Side-chain swaps in a minibinder against a BFN domain-containing protein from Verrucomicrobiota

Target sequence: MSKPVEQIFVRAIIPTSAGVAVFVGNVEKVFVIYVDPSVGSAINMFLNGTAKERPLTHDLMALILASLGAKVDRVVINDLKSGTYFGRLILTAENELQQRKIIELDARPSDCIALACQQKAPIYVSREVWDEVEDMSDVLASMQQQQQEQSGDDEEED

Starting 93-residue binder: QDSKSDRERERKERLLKRARELIKKIRKDFAEIGGSNEKDARRIKIIKFFSNRYRKRRADANISRLQQILIFLQILDSQIQNYIERRRRKRSQ

This is the structural model for those sequences.
């Protein structure tokens, strides 16, 4: 009855002392994936267009894909086992005869999200994972309100 | 079979302990400010909201849900520490 996947978007990226929390979801639900700081930084750079650091591994991946006539078609967060998320990277490639093929690779959800943000490809989550995850929409809204309040406090002091 | 179940139980117990300790830390750190203004009251409500959500969910939480709760608590801790630091700067002026 229900759709096999839900389309989701990066809603926030929040660094903590233990790593980077990436909030993903849509208007129905938001959940969180914990990623390495370096990949979290990459996702943030791709979303905001902020030039910051050295060329990233994901930039090299994009160049390799482009040189082979391939691109990221979409990514799917397709499994959740014992607190660990799993991702699938779906590429399209075109040969010399202009025949398209679909390539599916297992990949870390963090890399999937980073590449999708970089190449503006859609991010999906499987129905099974979507139904399993804890909805954090109200938590995210509360945190965004706190950030806005902090900015106002700083402006008042100045 | 049994060793896998034992390993999962031990992981769950560690996650529960970490969450409990983090909630206690957040409450203690914030209480030491001793403030009662409107901004403080809002943060007290948020801390209570997280504490209640954890309490309601821990009974049937699996490892995946406990990990998500712990991540939220770590984020809350970071936000509260930033607020506490700002409050301390104001008082020292």
């Amino acid at each position: 009855m229900s759709k096999p996947v839900e389309q989701i978007f990066v809603r926030a990226i929040i660094p903590t002392s233990a790593g980077v929390a990436v909030f993903v979801g849509n208007v129905e639900k938001v959940f969180v994936i914990y990623v390495d700081p370096s990949v979290g930084s990459a996702i943030n750079m791709f979303l905001n267009g902020t030039a910051k650091e050295r060329p990233l591994t994901h930039d090299l991946m994009a160049l390799i894909l482009a040189s082979l006539g391939a691109k990221v078609d979409r990514v799917v967060i397709n499994d959740l086992k014992s607190g660990t998320y799993f991702g699938r990277l779906i590429l399209t490639a075109e040969n010399e005869l202009q025949q398209r093929k679909i390539i599916e690779l297992d990949a870390r959800p963090s890399d999937c999200i980073a590449l999708a943000c970089q190449q503006k490809a859609p991010i999906y989550v499987s129905r099974e994972v979507w139904d399993e995850v804890e909805d954090m929409s109200d938590v995210l809204a509360s945190m965004q309100q706190q950030q806005q309040e902090q900015s106002g406090d700083d402006e008042e002091e100045d | 079979q049994d060793s896998k179940s034992d390993r999962e139980r031990e992981r769950k117990e560690r996650l529960l302990k970490r969450a409990r300790e983090l909630i206690k830390k957040i409450r203690k750190d914030f209480a030491e400010i001793g403030g009662s203004n409107e901004k403080d009251a809002r943060r007290i409500k948020i801390i209570k909201f997280f504490s209640n959500r954890y309490r309601k969910r821990r009974a049937d939480a699996n490892i995946s849900r406990l990990q998500q709760i712990l991540i939220f608590l770590q984020i809350l801790d970071s936000q509260i520490q930033n607020y506490i630091e700002r409050r301390r700067r104001k008082r020292s002026q």

The site combined a largely hydrophobic strand surface (target Ala21, Phe23, Val32 and Tyr34), loops around Ser82 and Glu134, and a helix running from nonpolar Val139 and Met143 to acidic Glu149 and Asp153. The binder covered it mainly with helices 2 and 3. All structures and outcomes here were computed, and no affinity was measured. Each mutant was built on and compared with the reference, the best design up to that point.

The first mutant, Lys39Phe with Arg65Asn, was expected to bind more weakly. Binder Lys39, in helix 2, had formed salt bridges with target Asp153 and Glu156, while Arg65, in helix 3, grazed Glu132 and Glu134. The mutant could not be placed reliably, but losing two positive charges beside acidic residues was a plausible cause.

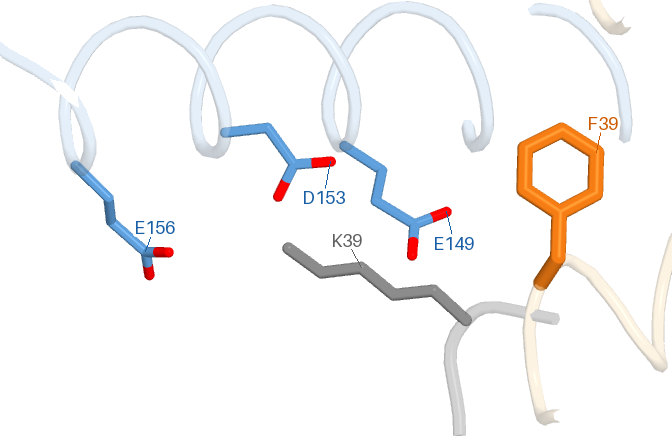
Lys39Phe overlaid on the earlier pose near target Glu149, Asp153 and Glu156, with the old side chain gray, the new one orange and target residues blue. In every panel, a dashed line is a polar contact in that particular model; the text counts only contacts that most of the models share.

With Arg53Tyr and Ser64Asp, predicted binding was diminished. Arg53, in helix 2, had paired with target Glu134 and Asp138, and Ser64, in helix 3, had touched Leu80 and hydrogen-bonded to the Gly83 backbone. The new pose was uncertain, though both swaps made the binder less positive against an acidic target.

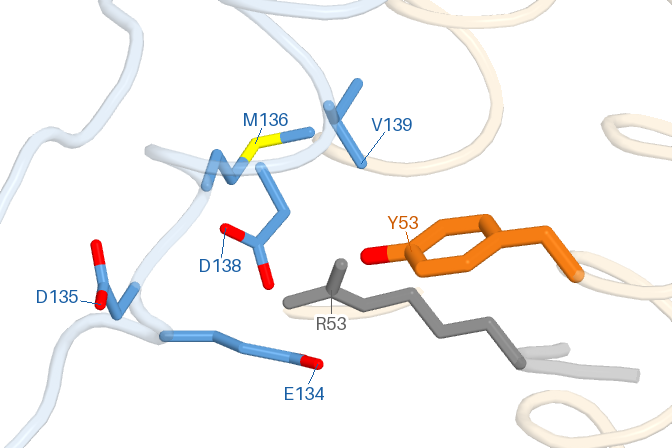
Arg53Tyr near target Glu134, Asp138 and Val139.

Glu8Asn with Gln67Tyr was predicted to make a poorer binder. Glu8, in helix 1, had no lasting target contact, whereas Gln67, in helix 3, lay against target Gly83. A ring may have fitted badly so near the loop, but no dependable pose emerged to show it.

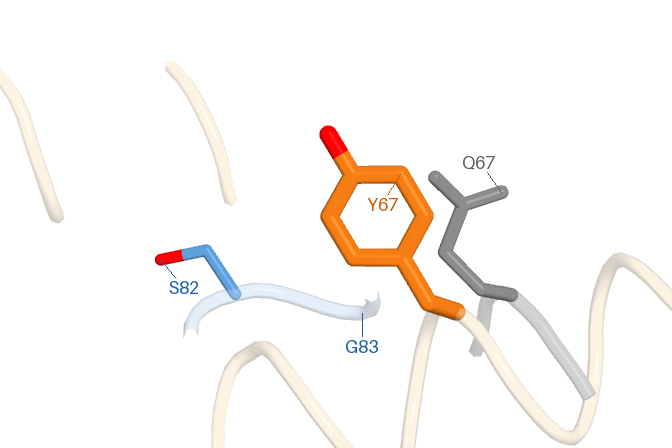
Gln67Tyr near target Ser82 and Gly83.

The binder carrying Arg42His and Ile46His underperformed the reference in modelled binding, again without a settled pose. In helix 2, Arg42 had paired with target Glu149 and Ile46 had rested on Gln146. Mostly neutral histidine was probably a poor substitute for the charge, the nonpolar packing, or both.

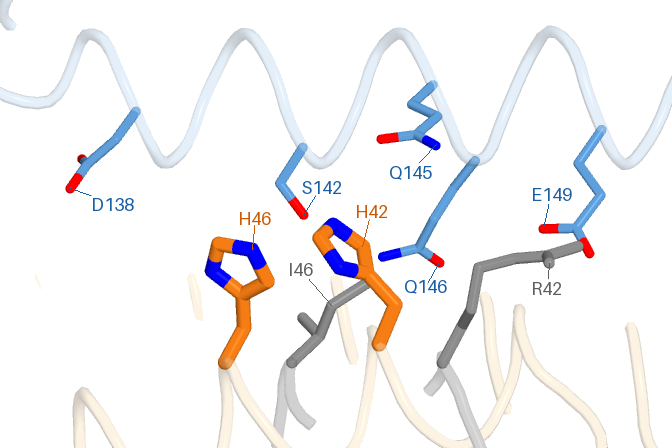
Arg42His and Ile46His overlaid on the earlier pose near target Ser142, Gln146 and Glu149.

Arg43Phe with Asn62Arg loosened the predicted hold. Arg43, in helix 2, had brushed target Gln146 and Gln150, and Asn62, in the loop before helix 3, had hydrogen-bonded to Glu132. The placement was too uncertain to blame either swap.

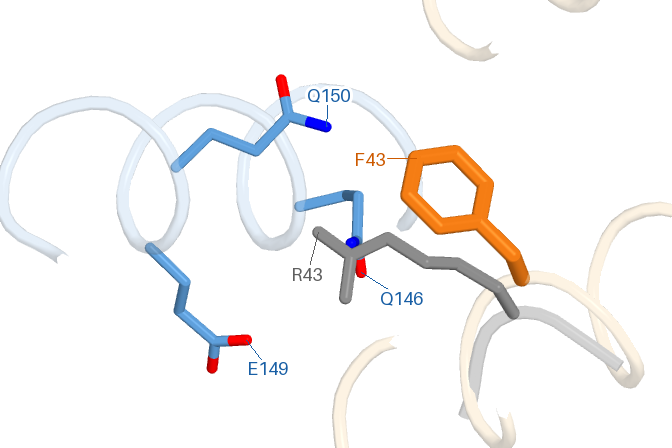
Arg43Phe near target Gln146, Glu149 and Gln150.

Phe49Met with Gln68Asn was expected to bind far more strongly, and became the reference. In helix 2, Phe49 had pressed against charged target Asp138, whereas Met49 only skimmed Ser142. In helix 3, Gln68 had lain against Val133 and Glu134, bonding to the latter's backbone; the shorter Asn68 hydrogen-bonded to Glu134 and touched Met136. Binder Phe72 and Gln74 gained contacts with target Met143 and Thr16, respectively, while Phe50 and Ser64 lost theirs. The shorter amide may have let helix 3 seat better, although neither swap was tested alone.

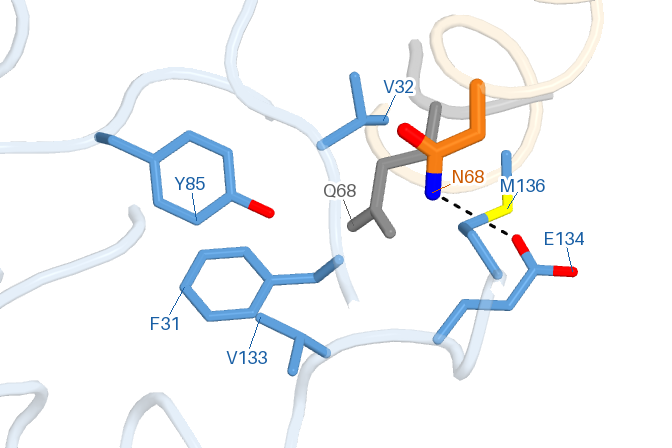
Gln68Asn near target Val133, Glu134 and Met136.

With Met49Tyr, predicted binding was essentially preserved, and the reference stood. Tyrosine gave up the faint touch on target Ser142 and found no steady partner, suggesting that methionine itself contributed little.

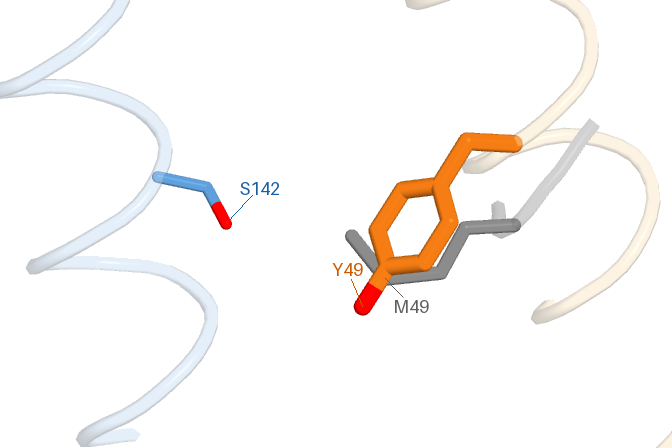
Met49Tyr near target Ser142.

Arg53Ala was predicted to leave the binder about as good as before, and was not kept. Alanine lost the salt bridges to target Glu134 and Asp138 and made no replacement contact. Those pairs appeared dispensable here, perhaps because water competes well for exposed charges.

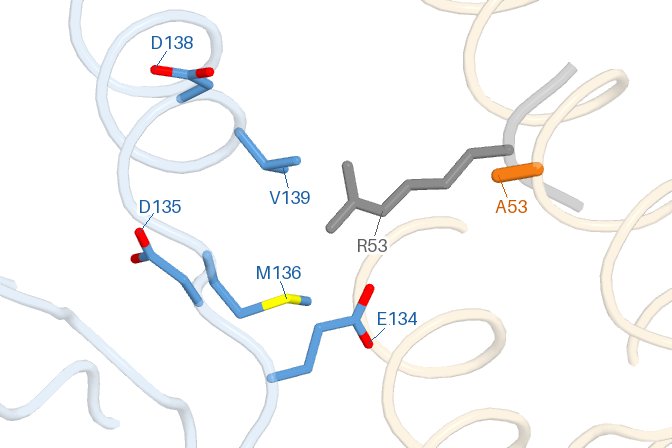
Arg53Ala near target Glu134, Asp138 and Val139.

The binder carrying Arg43Leu roughly matched the reference in modelled binding, and was set aside. Arginine had only grazed target Gln146 and Gln150, and leucine still grazed Gln146, so there seemed little to lose at this stage.

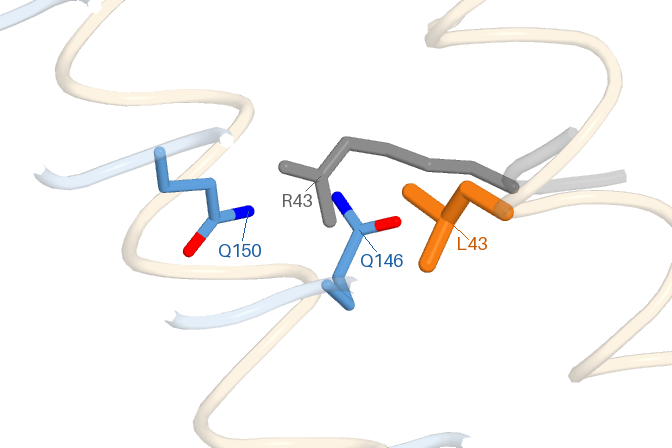
Arg43Leu near target Gln146 and Gln150.

Phe72Ala tightened the predicted hold and was carried forward. This helix 3 ring had touched target Val139 and Met143, while alanine reached only Val139. However, binder Phe50 regained Val139 and Gln79 reached Met143. The ring had probably crowded the target helix, keeping other binder residues from settling against it.

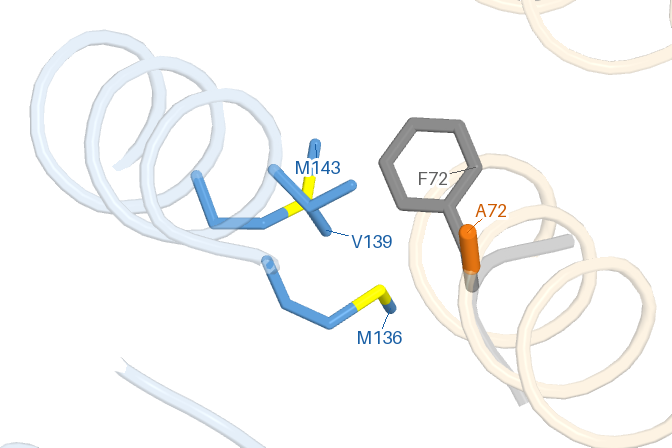
Phe72Ala near target Met136, Val139 and Met143.

Glu38Lys with Ala72Ser was expected to strengthen binding, and became the reference. Position 38, in helix 2, made no steady contact either way, and Ser72 only brushed target Met136 and Val139. Binder Arg42 gained a salt bridge to target Asp153, and Lys39 traded its own for a hydrogen bond to that residue's backbone, while Arg53 lost Asp138 and Gln79 lost Met143. The charge reversal may have suited the acidic target at a distance, but the two swaps could not be separated.

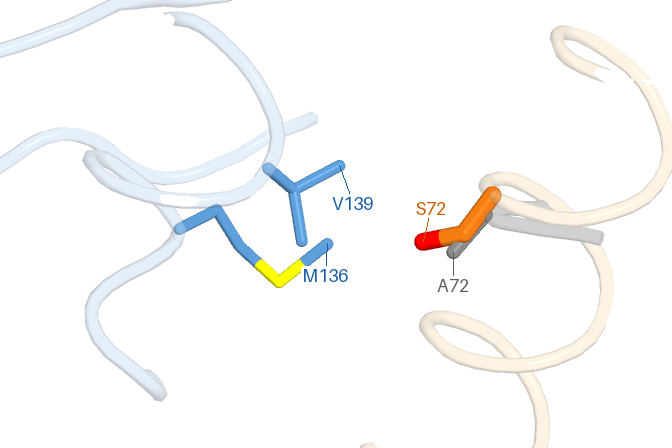
Ala72Ser near target Met136 and Val139.

With Arg57Lys and Gln74Ile, predicted binding was greatly diminished. Lys57, in helix 2, kept arginine's salt bridge to target Glu134. Ile74, in helix 3, still touched Thr16 but could not make glutamine's hydrogen bond to Tyr34. Binder Arg42 and Arg43 also lost their salt bridges to Asp153. Since the first swap was conservative, the missing bond to Tyr34 was the likelier cause.

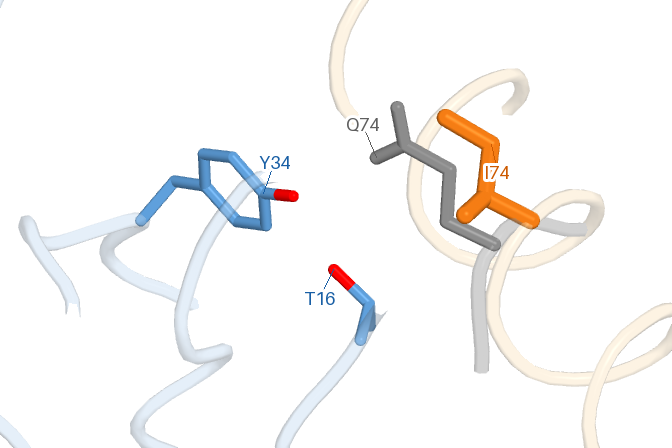
Gln74Ile near target Thr16 and Tyr34.

Asn68Gln with Gln74Ile was predicted to make a far poorer binder. Gln68 returned to target Val133 and the Glu134 backbone, giving up Met136, and Ile74 scarcely reached Thr16 or Tyr34. The Asp153 salt bridges disappeared again. Two large losses sharing Ile74 pointed to a need for the polar glutamine, though lengthening residue 68 may also have hurt.

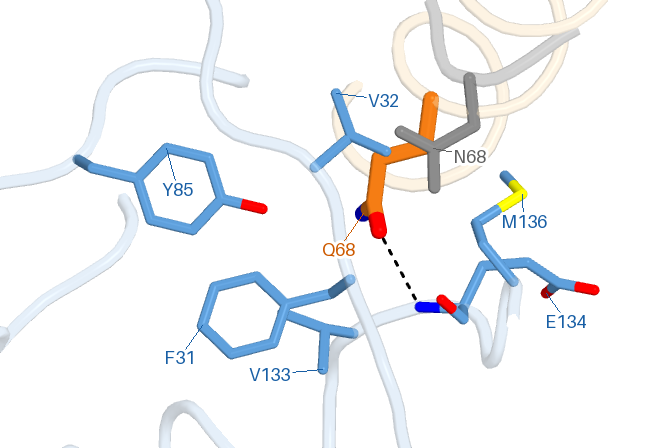
Asn68Gln near target Val133, Glu134 and Met136.

The binder carrying Tyr83Gln underperformed the reference in modelled binding. Tyr83, in helix 3, had only lightly touched target Gln150 and Asp153, and glutamine kept just the former. Yet binder Lys39 and Arg42 lost their polar bonds to Asp153, so the ring may have helped organize that end of the interface.

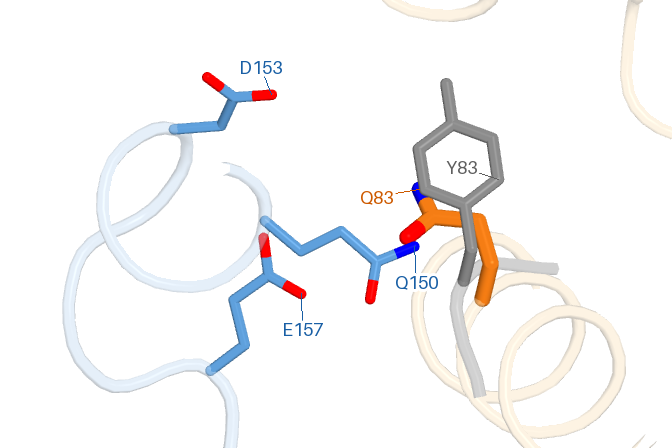
Tyr83Gln near target Gln150, Asp153 and Glu157.

Ile63Tyr with Asn68Tyr left the predicted hold much looser. Ile63, early in helix 3, had rested on target Ser82, which tyrosine no longer reached. Tyr68 spread across Val133, Glu134 and Met136 but lost the hydrogen bond. Binder Gln67 also left Gly83, and the Asp153 salt bridges broke, suggesting that one or both rings displaced the binder.

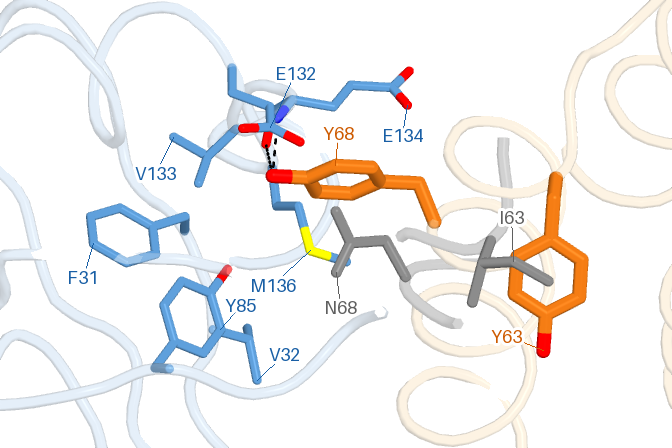
Ile63Tyr and Asn68Tyr near target Tyr85, Val133, Glu134 and Met136.

Arg53Glu with Gln67His was expected to weaken binding. Arg53 had paired with target Glu134 and touched Val139, whereas glutamate made no steady contact; His67 stayed against Gly83. Because alanine had been tolerated at 53 in an earlier reference, repulsion from Glu134 seemed likelier than the lost bridge, though histidine could have contributed.

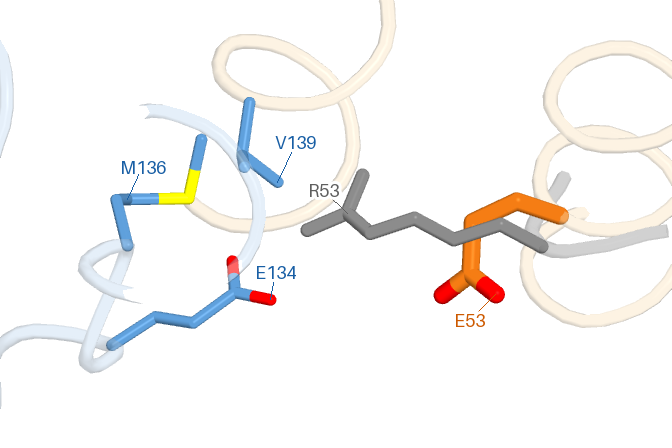
Arg53Glu near target Glu134, Met136 and Val139.

The best design was therefore the eleventh mutant, which differed from the start by Glu38Lys, Phe49Met, Gln68Asn and Phe72Ser. It had a confidently modelled interface and far better predicted binding.

Final binder: QDSKSDRERERKERLLKRARELIKKIRKDFAEIGGSNKKDARRIKIIKMFSNRYRKRRADANISRLQNILISLQILDSQIQNYIERRRRKRSQ

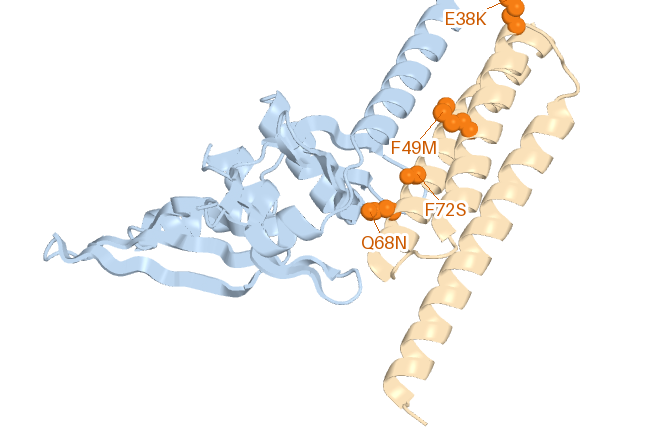
The final complex, with the target pale blue, the binder pale orange and side chains changed from the start as orange spheres.

The predictions favored a nonpolar center bordered by compact polar side chains. Binder Ile71 covered target Val32 and Tyr34, Ile75 covered Ile14, Ala21, Phe23 and Met143, and Phe50 met Val139 and Met143, although none of the three was varied. Position 72 did better small than aromatic. Evidence from paired swaps favored short Asn68 beside target Glu134 and Met136, Gln74 bonding to Tyr34, and Ile63 and Gln67 against the Ser82–Gly83 loop. At the acidic end, the best design presented Lys39, Arg42 and Arg43 to target Asp153, with Tyr83 nearby, and Arg86 to Asp154. Positions 43, 49 and 53 each tolerated a single swap on an earlier reference. The changes to avoid, by these predictions, were glutamine at 83 and, less certainly, rings at 63, 67 or 68, isoleucine at 74 and an acid at 53.